Interviewer: The target is a Streptomycetaceae monooxygenase: MTTDNGLATGTPETPVTFINVFEIAADELDAFVGKWEERARLMRDKPGFIDSRMHRARSTDSRFQLVNVSHWESQEAWEAATADPDFASRTRAAREETRRQPITPNPAVYDVVVELTAP

The starting minibinder is: SDREFKDEDDLQNYLIDLYTEAYHAFFERGDHRRAFEIAAEGVRLVDRNPNQFYARTFLRAFERVARRALAQ

Structure prediction before any mutation:
């Protein structure tokens, strides 16, 4: 595998990585992960979905206790899935509940700019 | 409105929820132009507010989906 340095691409439908980094108290993790999983399962059947992993920090000292990393065939696929009414309704309900508790999500879509694989 | 708001972010959160609800109502009825206009207004509402980059990310996705539907 070689590193692709095509950062100035105009390529539509380039695969993207969606990452959401959560600030959340360590004692809120289990309940949040359970509700998060219910919403995330709606994404599995959406066109262009590849996979998704939710990561839990090993240390309670980490500022960011949860990190979701998911992969999509294109940004357009991620946008369409995110705008689905059923998913958006559950996301809106989760936002209302989050306003009552100190949970801060930090979502964004990324391109891979360096990729290294073990020999 | 007779709702009291604690600060600008609280007001924006209320408006974001209203815009999101309206977006989906218009989109579900096939009114993609109004859905686009609502999402675009929502993006403008939260533009330049660093406390709302989460909402802007999703509102921009709504905007782009509606724009694509209009092109069809």
């Amino acid at each position: 595998m070689t590193t692709d340095n095509g950062l100035a691409t105009g390529t539509p439908e380039t695969p993207v990585t969606f990452i959401n980094v959560f600030e959340i108290a360590a004692d809120e993790l289990d309940a949040f992960v359970g509700k998060w999983e219910e919403r995330a399962r709606l994404m599995r059947d959406k066109p262009g979905f590849i996979d998704s992993r939710m990561h839990r920090a090993r240390s309670t000292d980490s500022r960011f206790q949860l990190v979701n990393v998911s992969h999509w065939e294109s940004q357009e696929a991620w946008e369409a899935a995110t705008a689905d009414p059923d998913f958006a309704s559950r996301t809106r309900a989760a936002r209302e509940e989050t306003r009552r508790q100190p949970i801060t999500p930090n979502p964004a879509v990324y391109d891979v700019v360096v990729e290294l694989t073990a020999p | 409105s007779d709702r009291e708001f604690k600060d600008e972010d609280d007001l924006q959160n209320y408006l974001i929820d209203l815009y999101t609800e309206a977006y989906h109502a218009f989109f579900e009825r096939g009114d993609h132009r109004r859905a686009f206009e609502i999402a675009a207004e929502g993006v403008r509402l939260v533009d330049r507010n660093p406390n709302q980059f989460y909402a802007r990310t999703f509102l921009r996705a709504f905007e782009r989906v509606a724009r694509r539907a209009l092109a069809q």

Designer: Every structure and binding effect we discuss is predicted by computation, not measured.

Interviewer: The first round is F53S, where the binder's phenylalanine rests against the target's N106. Would it bind better or worse than the start?

Designer: Better, by prediction, so it becomes the parent, the design later swaps build on. Serine only grazes the target's P105, N106 and P107. The ring may have been too bulky beside that strand.

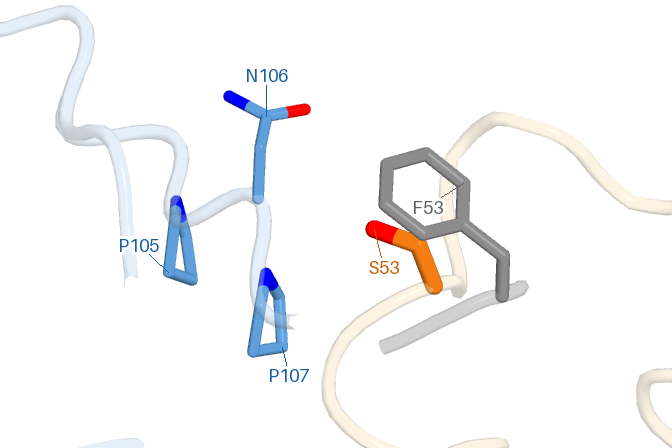
F53S, with the old side chain gray, the new one orange, and target residues P105, N106 and P107 blue. In every panel, a dashed line is a polar contact in that particular model; the text goes by what most predictions agree on, which may be fewer bonds.

Interviewer: A61R replaces a helix 3 alanine nestled against the target's W78, E79 and T82. Is it likely to gain or lose affinity?

Designer: Likely to lose a great deal. No reliable bound arrangement emerges. Arginine could in principle pair with E79, but probably cannot fit.

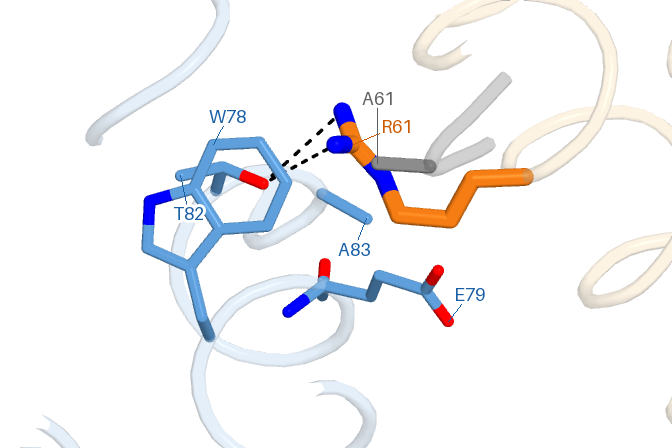
A61R beside target residues W78, E79, T82 and A83.

Interviewer: In I16Q+Y54L, the original isoleucine touches the target's R95, and the tyrosine its T91, R95, P105 and P107. Does this compromise binding?

Designer: Yes, predicted binding is badly compromised, and the binder cannot be placed with confidence. Both swaps reduce nonpolar surface, though this round cannot divide the blame.

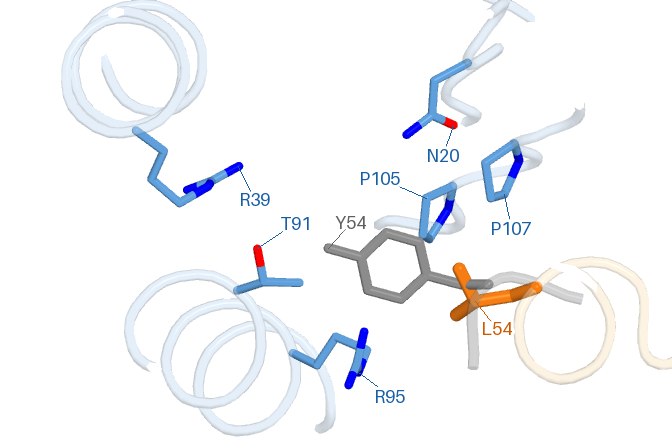
Y54L near target residues T91, R95, P105 and P107.

Interviewer: Y54M+R64Y changes that same tyrosine and an arginine salt-bridged to the target's E79. Better or worse than the parent?

Designer: Far worse in the prediction, with no dependable structure to inspect. Losing the ring at 54, the charge at 64, or both could be responsible.

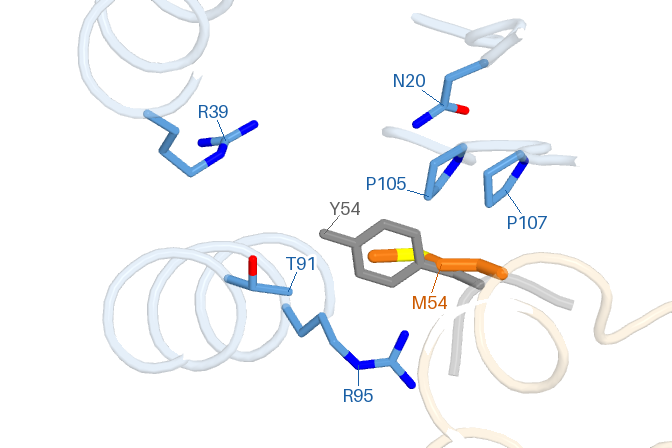
Y54M near target residues T91, R95, P105 and P107.

Interviewer: Y23V replaces a helix 1 tyrosine that only brushes the target's A83. Is affinity likely to rise or fall?

Designer: Likely to fall sharply. Valine makes no lasting target contact, and the binder's A61 loses the target's T82. Perhaps tyrosine supports the binder's helices; its direct contact hardly explains the loss.

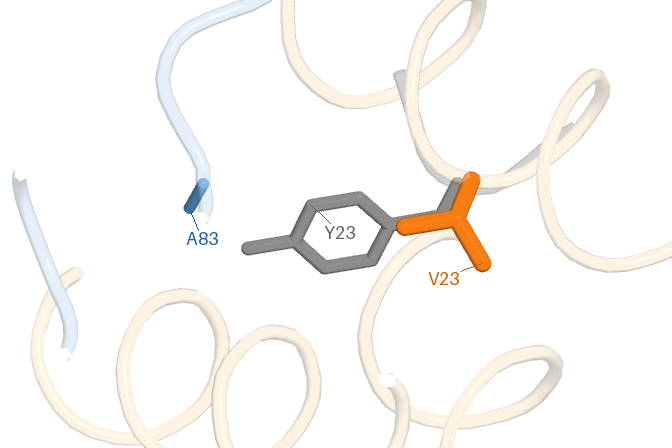
Y23V with target residue A83.

Interviewer: N13D changes a helix 1 asparagine lying against the target's R99. Tell me if binding suffers.

Designer: No, predicted binding is about the same, and the parent stays. Aspartate forms salt bridges with the target's R95 and R99, but the cost of pulling charges from water may cancel the benefit.

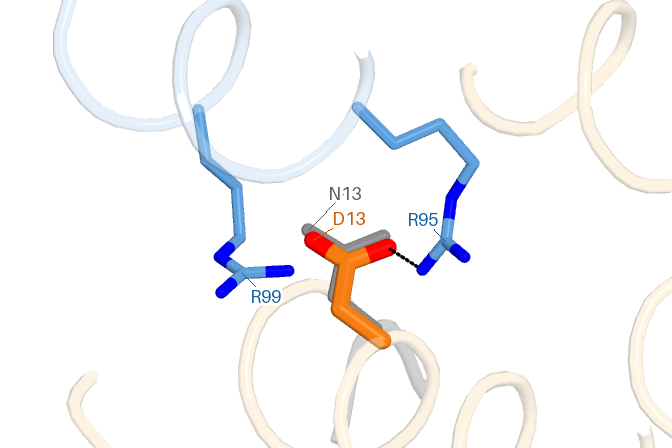
N13D with target residues R95 and R99.

Interviewer: Take D17Q+F62I. The aspartate touches the target's R92 and pairs with its R95 and R99, near the like-charged E96; the phenylalanine meets its A83. Better or worse?

Designer: Much worse, as computed, with no convincing complex. Neutralizing the acid and shrinking the nonpolar contact could each contribute.

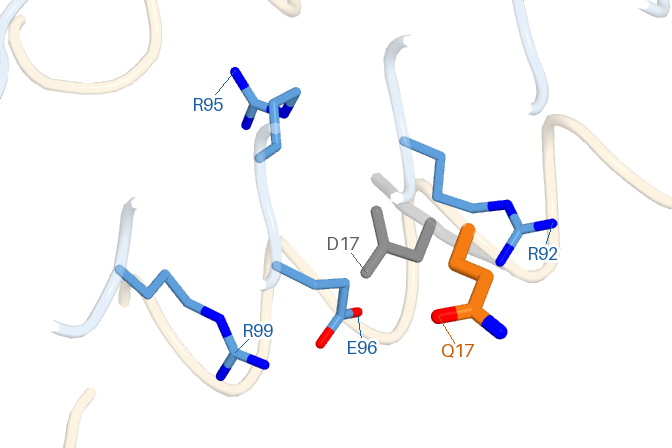
D17Q among target residues R92, R95, E96 and R99.

Interviewer: Before H24F+A61N, histidine hydrogen-bonds to the target's A83 backbone and touches P85, while alanine meets its W78, E79 and T82. Is affinity gained or lost?

Designer: Predicted affinity is lost. Phenylalanine contacts the target's A83, P85 and A88 without that hydrogen bond. Asparagine keeps alanine's neighbors, hydrogen-bonding to T82. The missing backbone bond or crowding at 61 may outweigh these additions.

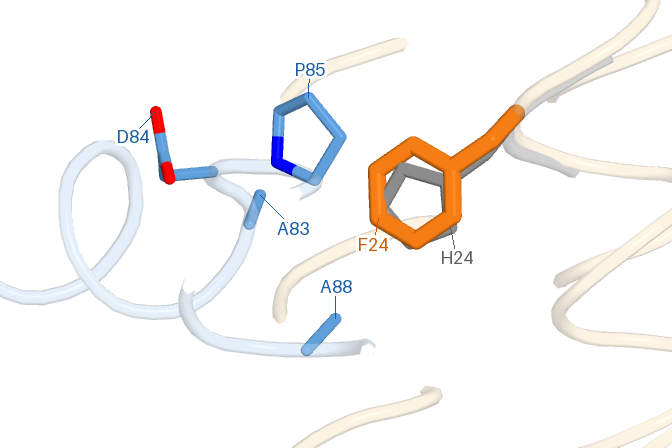
H24F beside target residues A83, D84, P85 and A88.

Interviewer: Y54L alone removes the ring spanning the target's T91, R95, P105 and P107. Is binding compromised?

Designer: Yes, modelled binding weakens. Leucine keeps the prolines but loses T91 and R95, although the binder's F58 picks up the target's F87. Leucine seems too short to link the target's strand and helix.

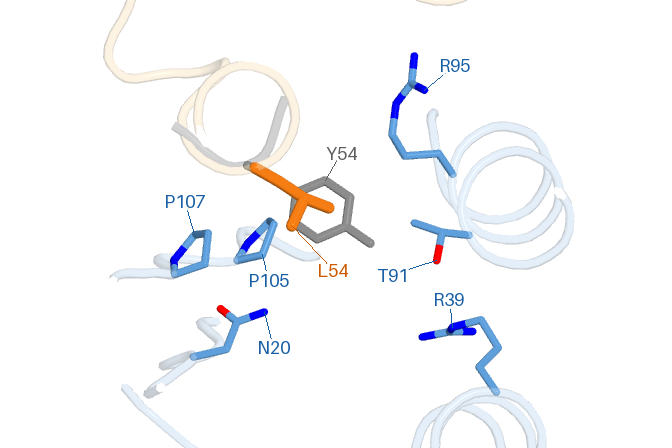
Y54L with target residues T91, R95, P105 and P107.

Interviewer: N13Q lengthens the amide touching the target's R99. Would it bind better or worse?

Designer: Worse, by prediction. Glutamine still touches R99, and the binder's D10 gains a salt bridge to it, so the contacts don't explain the decline.

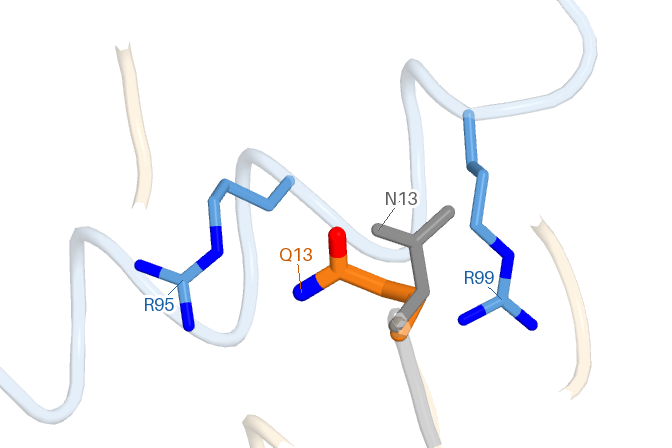
N13Q with target residues R95 and R99.

Interviewer: D17E lengthens the acid that contacts the target's R92 and pairs with R95 and R99. How is affinity likely to respond?

Designer: It is expected to drop. Glutamate still meets R92 but loses both salt bridges, and the binder's R3 comes near the like-charged target R99. The placement of the charge apparently matters.

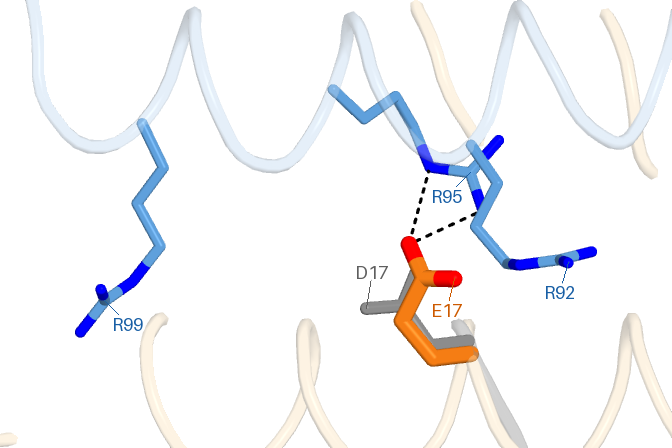
D17E among target residues R92, R95 and R99.

Interviewer: A61V adds branching to the alanine facing the target's W78, E79 and T82. Does that hurt binding?

Designer: Yes, severely in the prediction. Valine keeps those neighbors, but binder H24 loses target P85, which binder E28 now touches, and binder T57 loses W78. The added bulk probably pushes the surfaces out of alignment.

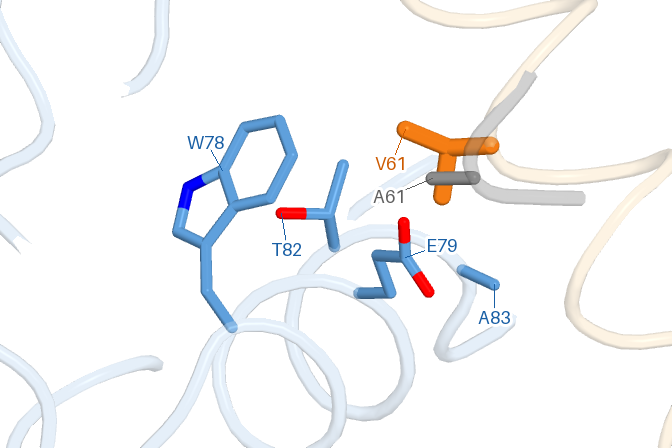
A61V beside target residues W78, E79, T82 and A83.

Interviewer: S53A+Y54L changes the serine skimming the target's P105 to P107 and the tyrosine reaching from those prolines to T91 and R95. Better or worse?

Designer: Far worse, as modelled. Alanine skims the prolines, and leucine holds only those. The loss exceeds that of Y54L alone, suggesting serine's hydroxyl is useful, at least alongside leucine.

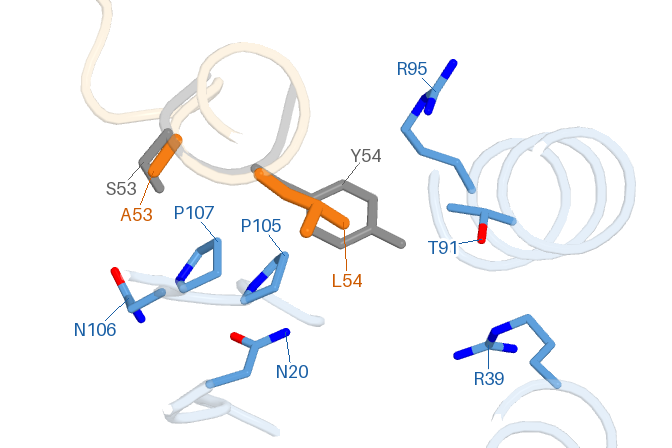
S53A+Y54L near target residues T91, R95, P105, N106 and P107.

Interviewer: R68Y replaces an arginine that lies against the target's E76 and salt-bridges to E79. Gain or loss of affinity?

Designer: A large predicted loss. Tyrosine makes only glancing contact with the target's L7. This acidic patch presumably favors a positive partner.

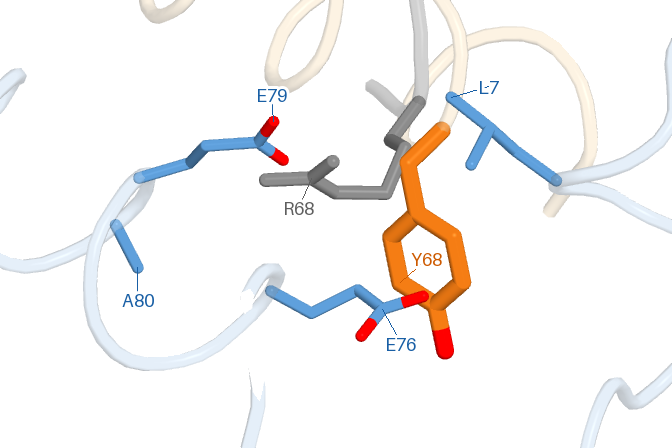
R68Y with target residues L7, E76, E79 and A80.

Interviewer: In A55F+T57I, the alanine has no steady target contact, while the threonine touches the target's W78 and P107 and hydrogen-bonds to the P107 backbone. Is binding compromised?

Designer: No, predicted binding strengthens, and this becomes the parent. Phenylalanine reaches the target's R95, and isoleucine covers its W78, P107 and A108. The binder shifts: its R3 and D10 form salt bridges with target E96 and R99 respectively, while its N13 leaves R99 and its Y54 leaves target T91 and R95. Extra nonpolar contact may repay the lost hydrogen bond, but neither swap can be credited alone.

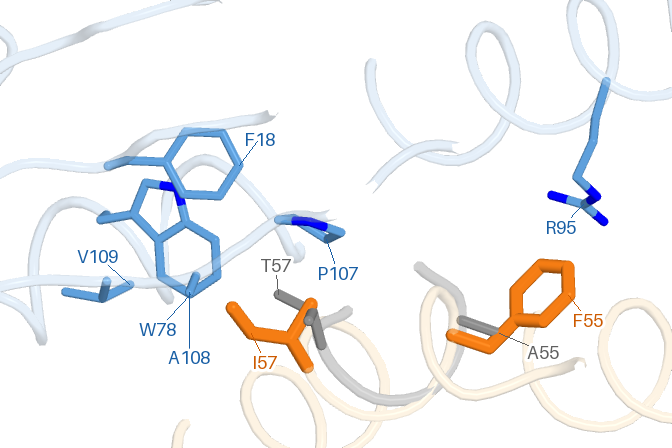
A55F+T57I with target residues W78, R95, P107 and A108.

Interviewer: A61L enlarges the alanine, which now rests on the target's E79. Better or worse than this parent?

Designer: Far worse, by prediction, with no trustworthy placement. Like the other replacements here, leucine probably needs more room than there is.

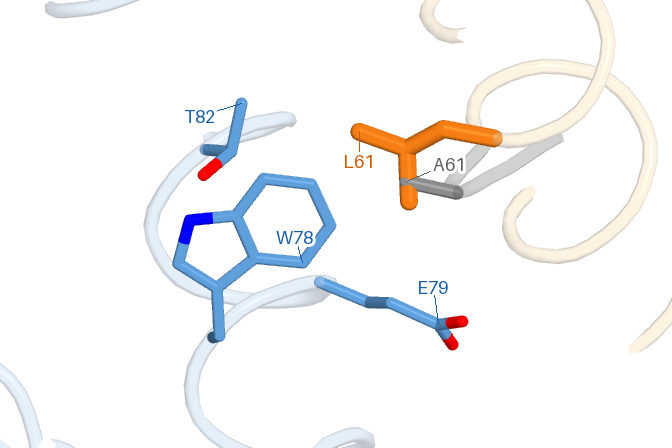
A61L beside target residues W78, E79 and T82.

Interviewer: F58M replaces a ring contacting the target's W78, T82 and P107. Is it likely to gain or lose affinity?

Designer: Likely to gain, and the swap is kept. Methionine touches only T82, but binder S53 now hydrogen-bonds to the target's P105 backbone, Y54 regains target T91, and N13 meets target R95. Binder R3 and V65 lose target E96 and A83 respectively. A flexible side chain may let its neighbors settle better.

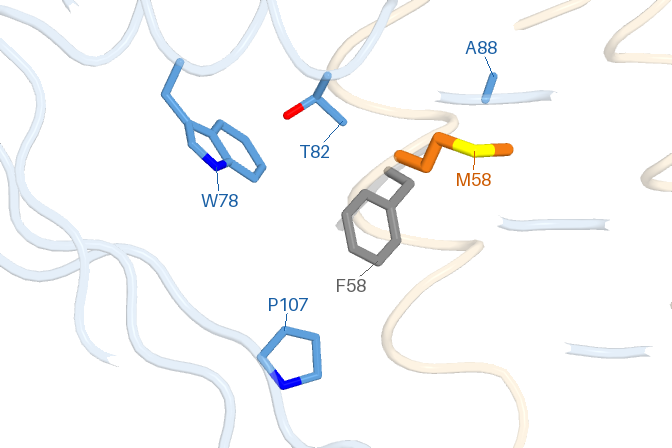
F58M with target residues W78, T82, A88 and P107.

Interviewer: Which design is best overall?

Designer: F53S+A55F+T57I+F58M, predicted to bind far better than the start: SDREFKDEDDLQNYLIDLYTEAYHAFFERGDHRRAFEIAAEGVRLVDRNPNQSYFRIMLRAFERVARRALAQ

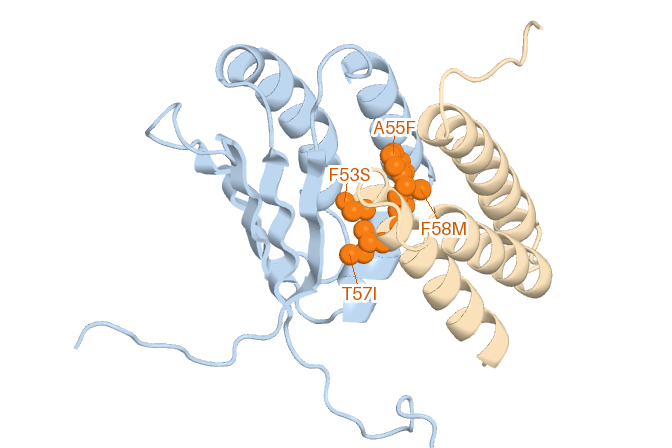
The final complex, with the target pale blue, the binder pale orange, and side chains that differ from the start as orange spheres.

Interviewer: What does this target want from a binder?

Designer: The predictions favor a largely nonpolar stretch on helix 3. The binder's aromatic Y54 links the target's T91 to P105 and P107. F55 and I57, favored as a pair, cover the target's helix around R92 and its patch of W78, P107 and A108. Small, polar serine at 53 and flexible methionine at 58 both fare better than phenylalanine.

Around that center, they favor matching charges: the binder's short, acidic D17 against the target's R92 and R95, and its R68 against the target's E79. Binder position 13 accepts asparagine or aspartate, and Y23 is worth keeping despite its scant contact. The binder's H24, F62 and R64 also line the interface, though each is changed only in combination.

They argue against enlarging the binder's A61, lengthening its residues 13 or 17, trading Y54 for leucine, or giving up R68 for tyrosine.